The target is a VapC family toxin from a type II toxin-antitoxin system of Acidobacteriaceae. The site is a largely hydrophobic helical surface, bordered by basic side chains and by a loop that carries an aspartate and offers backbone groups for hydrogen bonding.

Target sequence: MILLDTHILIWLLIAPDNLSPKAKKAILASRKSGPLALSAISLWEIAWLVENKRIAIDVSVDSFVKKCASYVQVLPITQEIAVRSVQFPKSYPNDPRDRIIGATAIVEGTRLLTHDKLIAKSGLVPLAL

The starting design is a 63-residue minibinder that meets this site with two helices.

Starting sequence: NSMHVDTKEEAEAAMKALKKEIDELQDLFRKYEKGSPEAIAIDKRVAEIFDLFMEVFFQKLEL

The two are predicted to dock like this:
């Protein structure tokens, strides 16, 4: 099971050519052995992006978020995840969404699939590459 | 429903056609009142097309 960052899931649905060959291979391999995972904070972010017209899609927010959730196992923001998300050093990106997603990977023992070079170079979260 | 493709070229053509249908449906969606039966039907069809697009995309990755 791999944990997707928010934009990996959006690109998979809307712009799959934005995914690297390694990311596509990791998604394909993971999907054969179990569900893809997504943080609950990523559902909120998708809803916000659609509502604020930040991604090029015109559908109801409810319909799009429901469809996104149907492709993944949605992981809740537990007490342990919330605490770990505020304990990252300054070398990890400051964005609270990135910190919640990274903490989810650590606490749940899942590998995070991301294109973010700062997250990858941090050495602080398990990576799917 | 499901789609099957045998070559990368078939997969690309199918994905292009599915994307075109989504674009047309999104243009049509803007013309109807939110929550109308027509807008709901469009949302449902777009959701079905996402399933077909994903199915073809994963088939393409194996070709």
């Amino acid at each position: 099971m791999i944990l997707l960052d928010t934009h990996i899931l959006i690109w998979l649905l809307i712009a799959p050519d934005n995914l690297s060959p390694k990311a596509k291979k990791a998604i394909l391999a993971s999907r054969k052995s179990g569900p893809l995972a997504l943080s609950a904070i990523s559902l909120w972010e998708i809803a916000w992006l659609v509502e604020n017209k930040r991604i090029a899609i015109d559908v109801s927010v409810d319909s799009f978020v429901k469809k996104c959730a149907s492709y993944v196992q949605v992981l809740p923001i537990t007490q342990e995840i919330a605490v770990r998300s505020v304990q990252f050093p300054k070398s990890y990106p400051n964005d609270p969404r990135d910190r919640i997603i990274g903490a989810t990977a650590i606490v749940e023992g899942t590998r995070l699939l991301t294109h973010d070079k700062l997250i990858a170079k941090s050495g602080l979260v398990p990576l799917a590459l | 429903n499901s789609m099957h493709v045998d070559t990368k070229e078939e997969a690309e053509a199918a994905m292009k056609a599915l994307k075109k249908e989504i674009d047309e449906l999104q243009d049509l969606f803007r013309k109807y009142e939110k929550g109308s039966p027509e807008a709901i039907a469009i949302d449902k069809r777009v959701a079905e097309i996402f399933d077909l697009f994903m199915e073809v995309f994963f088939q393409k990755l194996e070709l």

All structures and binding effects described here, however plausible, are computed predictions rather than measurements. Each design is made from, and compared with, the parent sequence, meaning the best one so far. Substitutions always refer to the binder, and target residues are marked as such.

The first design, A47D+F58I, alters the second helix. A47 only grazes target K67, whereas F58 rests against target L12, I27, L28 and R31. The design ranks far worse than the parent sequence. No reliable pose emerges, so contacts cannot explain the result, although isoleucine may fill the space of the aromatic ring poorly.

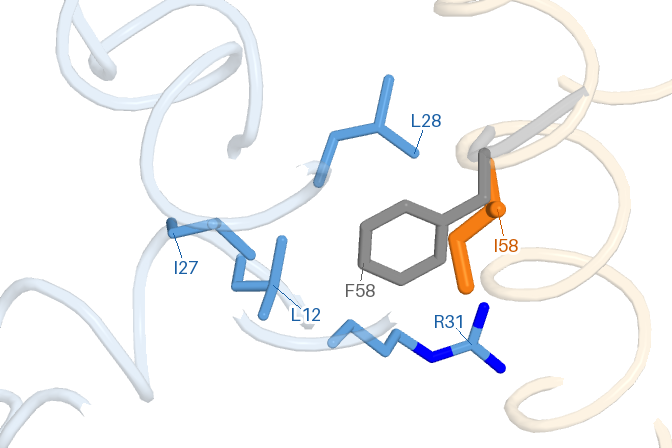
F58I, overlaid on the parent's pose, is shown with the old side chain in gray, the new one in orange and target L12, I27, L28 and R31 in blue. Here and below, any dashes link polar atoms that lie close in one sampled model; the text goes by what most predictions agree on, which may be fewer bonds.

M15L+F29Y alters the first helix, where M15 lightly brushes target P16 and F29 lies against target loop residues D58 and V59. This design is superior by the score and becomes the parent sequence. L15 has no consistent target contact, while Y29 keeps the ring's packing and adds a hydrogen bond to the backbone of target S60. That bond is a plausible source of the gain, though M15L may also contribute.

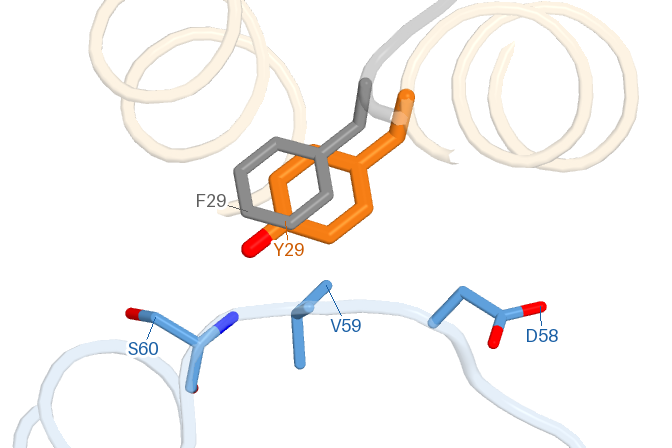
F29Y is shown beside target D58, V59 and S60.

In D51A+F58L, the aspartate being replaced forms a salt bridge with target K67 and hydrogen bonds with target Y71, and F58 occupies the patch around target I27 and L28. The pair is predicted to diminish binding greatly. The complex cannot be modelled with confidence, but alanine cannot form a salt bridge and leucine offers less surface than phenylalanine, so either could be responsible.

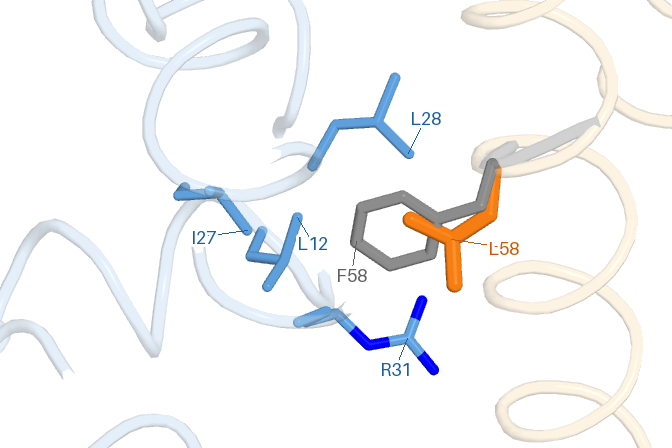
F58L is overlaid on the parent's pose among target L12, I27, L28 and R31.

R30H+D43S changes two polar residues facing the loop. R30 pairs with target D58, while D43 hydrogen-bonds to the backbone and side chain of target S60 and touches target S63. By the score, the result is far inferior. No dependable pose is obtained; the shorter side chains may fail to reach their partners, and histidine is also mostly uncharged at neutral pH.

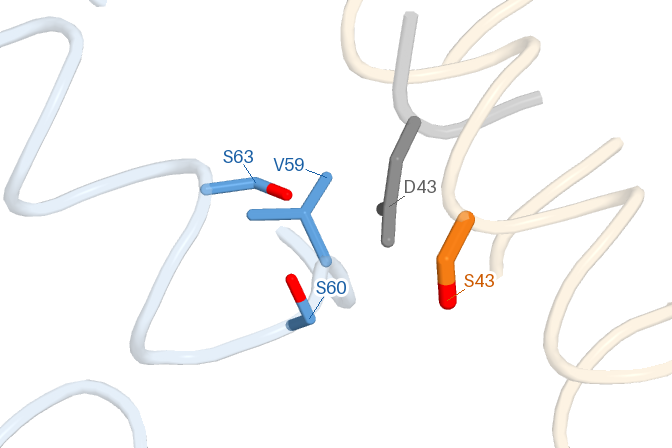
D43S appears with target V59, S60 and S63.

Q26S+F53R replaces a glutamine that lies against target I57 and D58, bonding to the latter's backbone, and a phenylalanine that covers target P16. The substitutions are predicted to boost binding, and both are carried forward. S26 hydrogen-bonds to both the backbone and side chain of target D58, while R53 only skims target L13, I14 and P16. Binder I22 now reaches target I57, and F58 loses contact with target L12. The small serine may let the first helix settle closer to the loop, but its effect cannot be separated from that of R53.

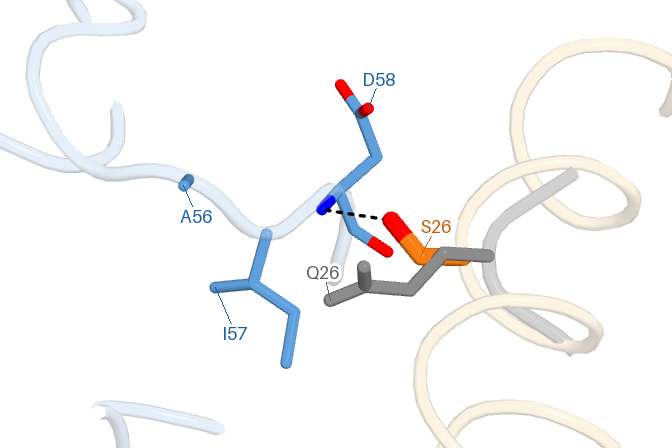
Q26S is drawn next to target A56, I57 and D58.

R53Q+L61K exchanges that loosely engaged arginine and a leucine that sits against target K24 and L28. The combination is predicted to be very harmful. Q53 scarcely meets target L13, K61 keeps only a glancing contact with target L28, and neighboring binder E62 no longer packs there. Replacing a hydrophobic contact with a positive charge near target K24 is a likely cost.

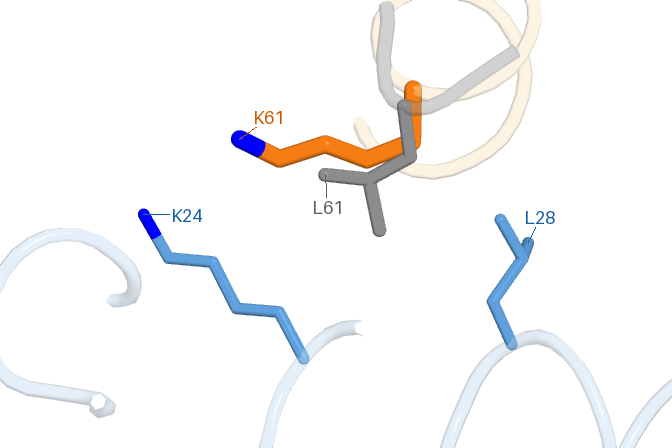
L61K is shown with target K24 and L28.

F58L+L61K combines the same lysine with a change to the ring that contacts target I27, L28 and R31. It ranks far worse than the parent sequence. L58 retains only target R31, K61 again hardly reaches target L28, and binder M54 loses target L13. Binder F57 picks up target L28, but this apparently does not make up for the thinner hydrophobic packing.

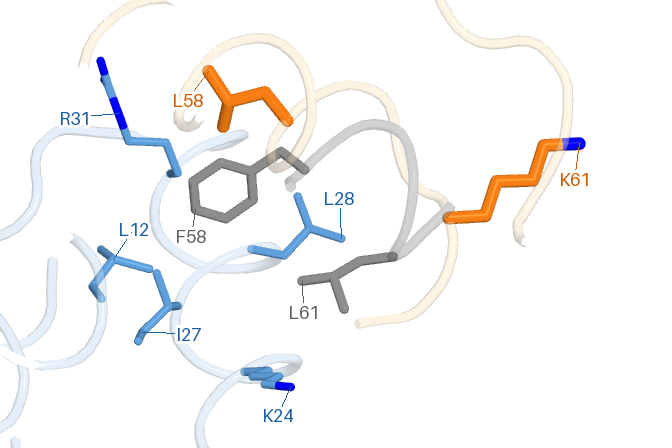
F58L and L61K are displayed against target L12, K24, I27, L28 and R31.

R53E+F58I reverses the charge of the residue near target L13, I14 and P16 and replaces the ring on target I27, L28 and R31. Predicted binding diminishes sharply. The binder shifts, with E53 forming a salt bridge to target K67 and a hydrogen bond to target Y71, and I58 touching target L12 and R31. The new contacts seem to come at the expense of the loop, since S26 loses its bonds to target D58.

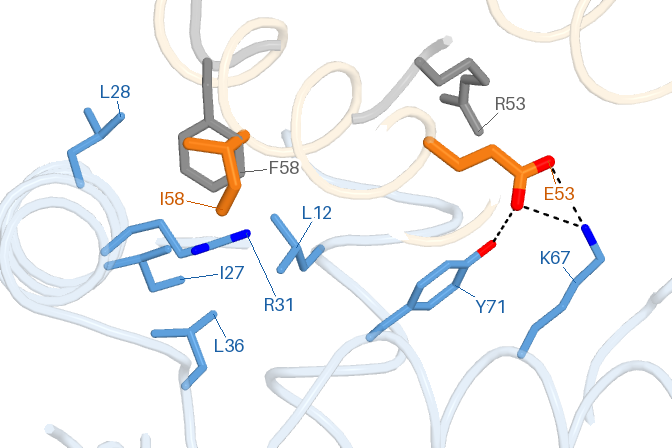
F58I and R53E are shown with target residues including L12, L28, R31, K67 and Y71.

D43E+D51G lengthens the aspartate bonded to target S60 and removes the side chain that engages target K67 and Y71. This design is far inferior by the score. E43 touches target V59 and S60 without hydrogen bonding, and G51 is barely in contact with target Y71. The loss of polar anchors at both positions probably matters, and glycine may also destabilize the helix.

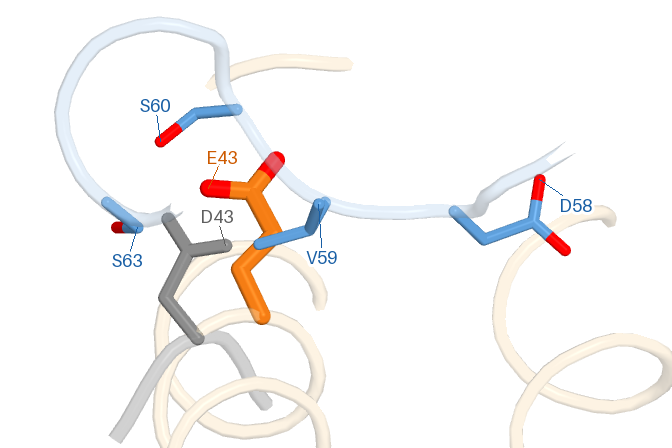
D43E is pictured alongside target D58, V59, S60 and S63.

L61V+E62R lies near the binder's C terminus, where L61 contacts target K24 and L28, and E62 touches target L28 and pairs with target K32. The design ranks worse. Both new side chains preserve the packing partners, but the salt bridge disappears. An arginine near target K32 is plausibly unfavorable, as is valine's low helix propensity.

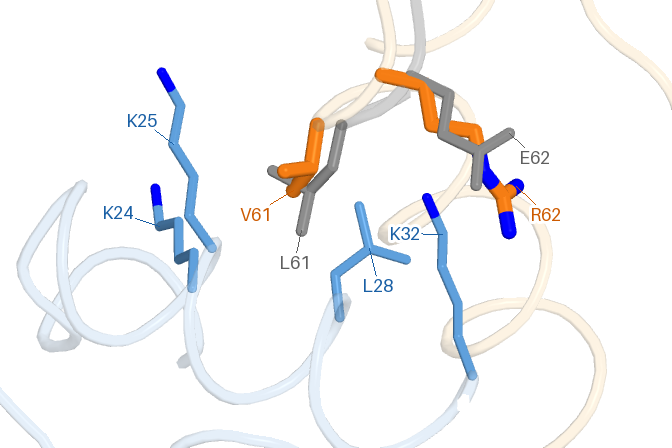
L61V and E62R appear with target K24, K25, L28 and K32.

Y29V+F58Y alters two aromatic residues. Y29 rests on target D58 and V59 and bonds to the backbone of target S60, while F58 contacts target I27, L28 and R31. The pair is predicted to be harmful. Y58 keeps the same partners, but V29 retains only target D58, and S26 loses its hydrogen bonds to the loop. This suggests a weakened hold on the loop, without excluding a cost from the added hydroxyl at position 58.

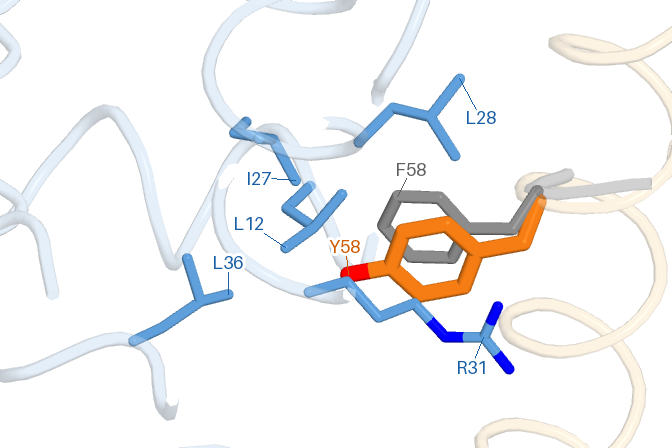
F58Y is shown amid target L12, I27, L28, R31 and L36.

F57A+L61P replaces the ring that spans target L12, P16 and K24 and the leucine on target K24 and L28. The resulting design ranks far worse. A57 makes no lasting contact, P61 touches only target L28, and binder E62 loses its salt bridge to target K32. Proline probably distorts the end of the helix, compounding the loss of aromatic surface.

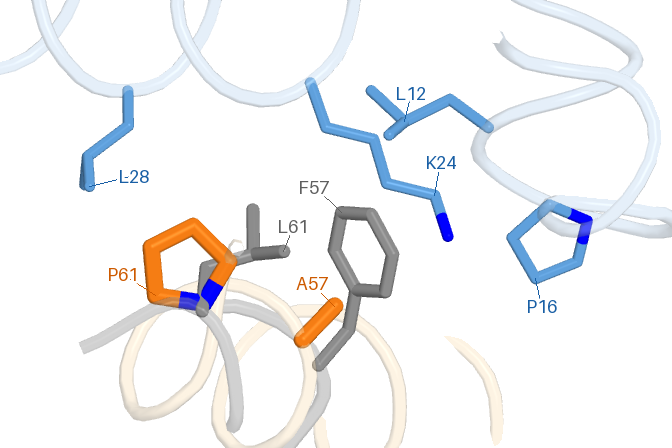
L61P and F57A are drawn with target L12, P16, K24 and L28.

D43N+A47S neutralizes the aspartate on target S60 and S63 and adds a hydroxyl to the alanine that grazes target K67. Together they are predicted to be helpful, and the design becomes the parent sequence. N43 keeps the packing and the bond to the backbone of target S60, though not to its side chain, and S47 hydrogen-bonds to target K67. Elsewhere, S26 gains packing on target I57 but loses its bond to the side chain of target D58, and Y29 loses its bond to target S60. The new bond to the lysine may help, but these mixed changes do not fully explain the gain.

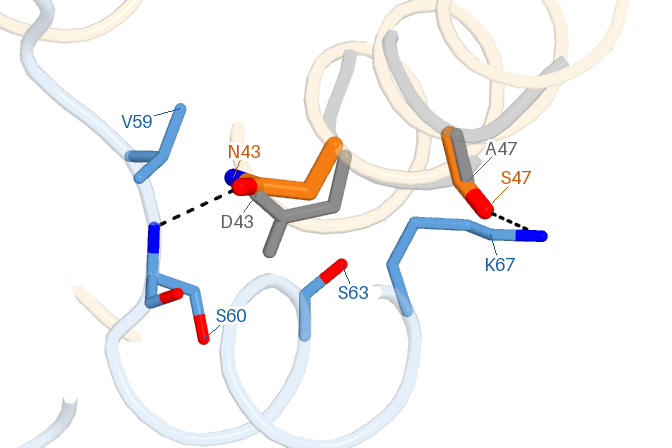
D43N and A47S are shown facing target V59, S60, S63 and K67.

S26H+N43Q enlarges two residues that bond to the loop backbone, at target D58 and S60 respectively. By the score, it is far inferior to the parent sequence. H26 lies against target I57 and D58 but lacks the backbone bond, while Q43 bonds to target S60 but gives up the packing on target S60 and S63. Longer side chains may fit poorly where these positions approach the loop.

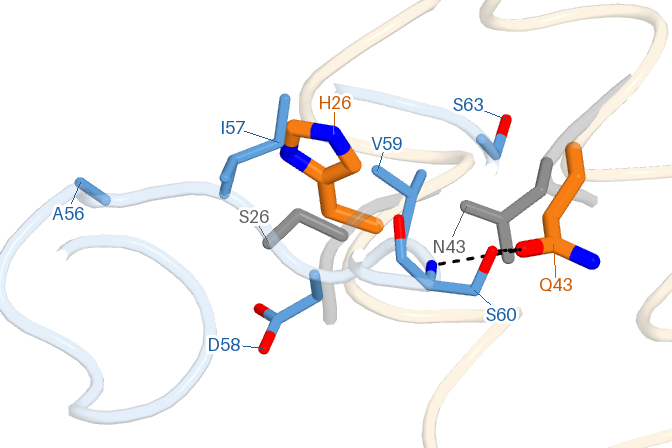
N43Q and S26H appear along target A56 through S60, together with target S63.

D51F+F57L puts a ring in place of the aspartate on target K67 and Y71, and leucine in place of the ring on target L12, P16 and K24. The substitutions are predicted to diminish binding severely. F51 contacts target L13, F64, K67, C68 and Y71, but the binder moves, S26 leaves the loop and L57 retains only target P16. Extra hydrophobic contact at one position apparently cannot offset the lost salt bridge and the disruption elsewhere.

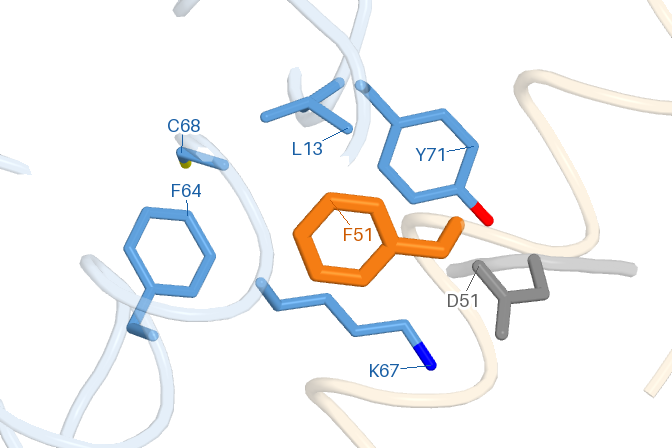
D51F is displayed with target L13, F64, K67, C68 and Y71.

S26Y+S47D replaces the serines that bond to the backbone of target D58 and to target K67. The design ranks worse. Y26 spreads over target I57, D58 and V59 without the backbone bond. D47 bonds to target S63 and touches target K67 but forms no salt bridge, and N43 loses its packing on target S60 and S63. The larger residues may disturb the fit around the loop.

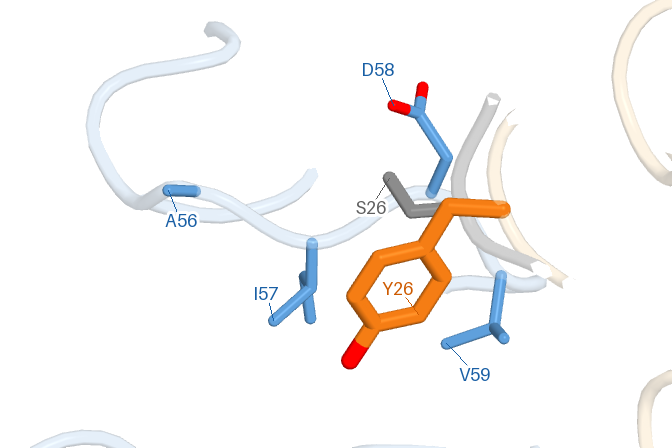
S26Y is shown next to target A56, I57, D58 and V59.

S47D+F58L changes the serine bonded to target K67 and the ring on target I27, L28 and R31. This combination is inferior by the score. D47 again touches the lysine without forming a salt bridge, L58 reaches only target R31, and binder M54 loses target L13. Both the missing hydrogen bond and the reduced packing could contribute.

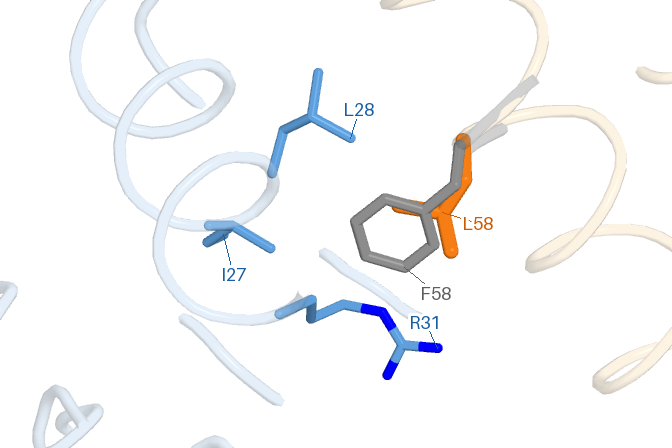
F58L is pictured with target I27, L28 and R31.

The best design overall carries M15L+Q26S+F29Y+D43N+A47S+F53R. It ranks far better than the starting design, and its interface is predicted with confidence.

Final sequence: NSMHVDTKEEAEAALKALKKEIDELSDLYRKYEKGSPEAIAINKRVSEIFDLRMEVFFQKLEL

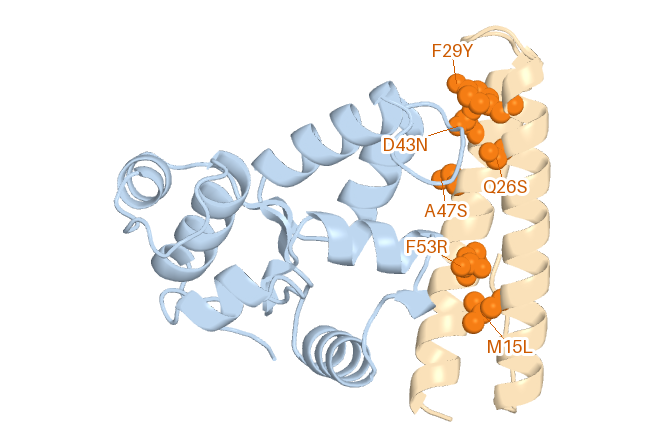
The whole final complex is shown with the target in pale blue, the binder in pale orange and the side chains that differ from the start as orange spheres.

Against this target, the predictions favor a broad hydrophobic face on the second helix, flanked by polar anchors. Because substitutions come in pairs, preferences at single positions remain inferences. Binder F50 and M54, which are never varied, cover the surface around target L13, while F57, F58 and L61 extend the packing across target L12, P16, K24, I27 and L28. Phenylalanine is favored at 57 and 58 and leucine at 61, as every design that replaces one of them ranks worse. Around this face, the favored charges complement the target: R30 for target D58, D51 for target K67 and E62 for target K32.

At and beside the loop, the predictions favor compact hydrogen-bonding side chains, with serine at 26 and 47 and asparagine at 43, along with tyrosine at 29. Positions 15 and 53 make little direct contact in the best design. Changes to avoid, on the same computed evidence, are smaller side chains at the aromatic positions 29, 57 and 58, lysine or proline at 61, added bulk at 26 or 43, aspartate at 47, removal of the salt bridges, and new contacts that draw the binder away from the loop.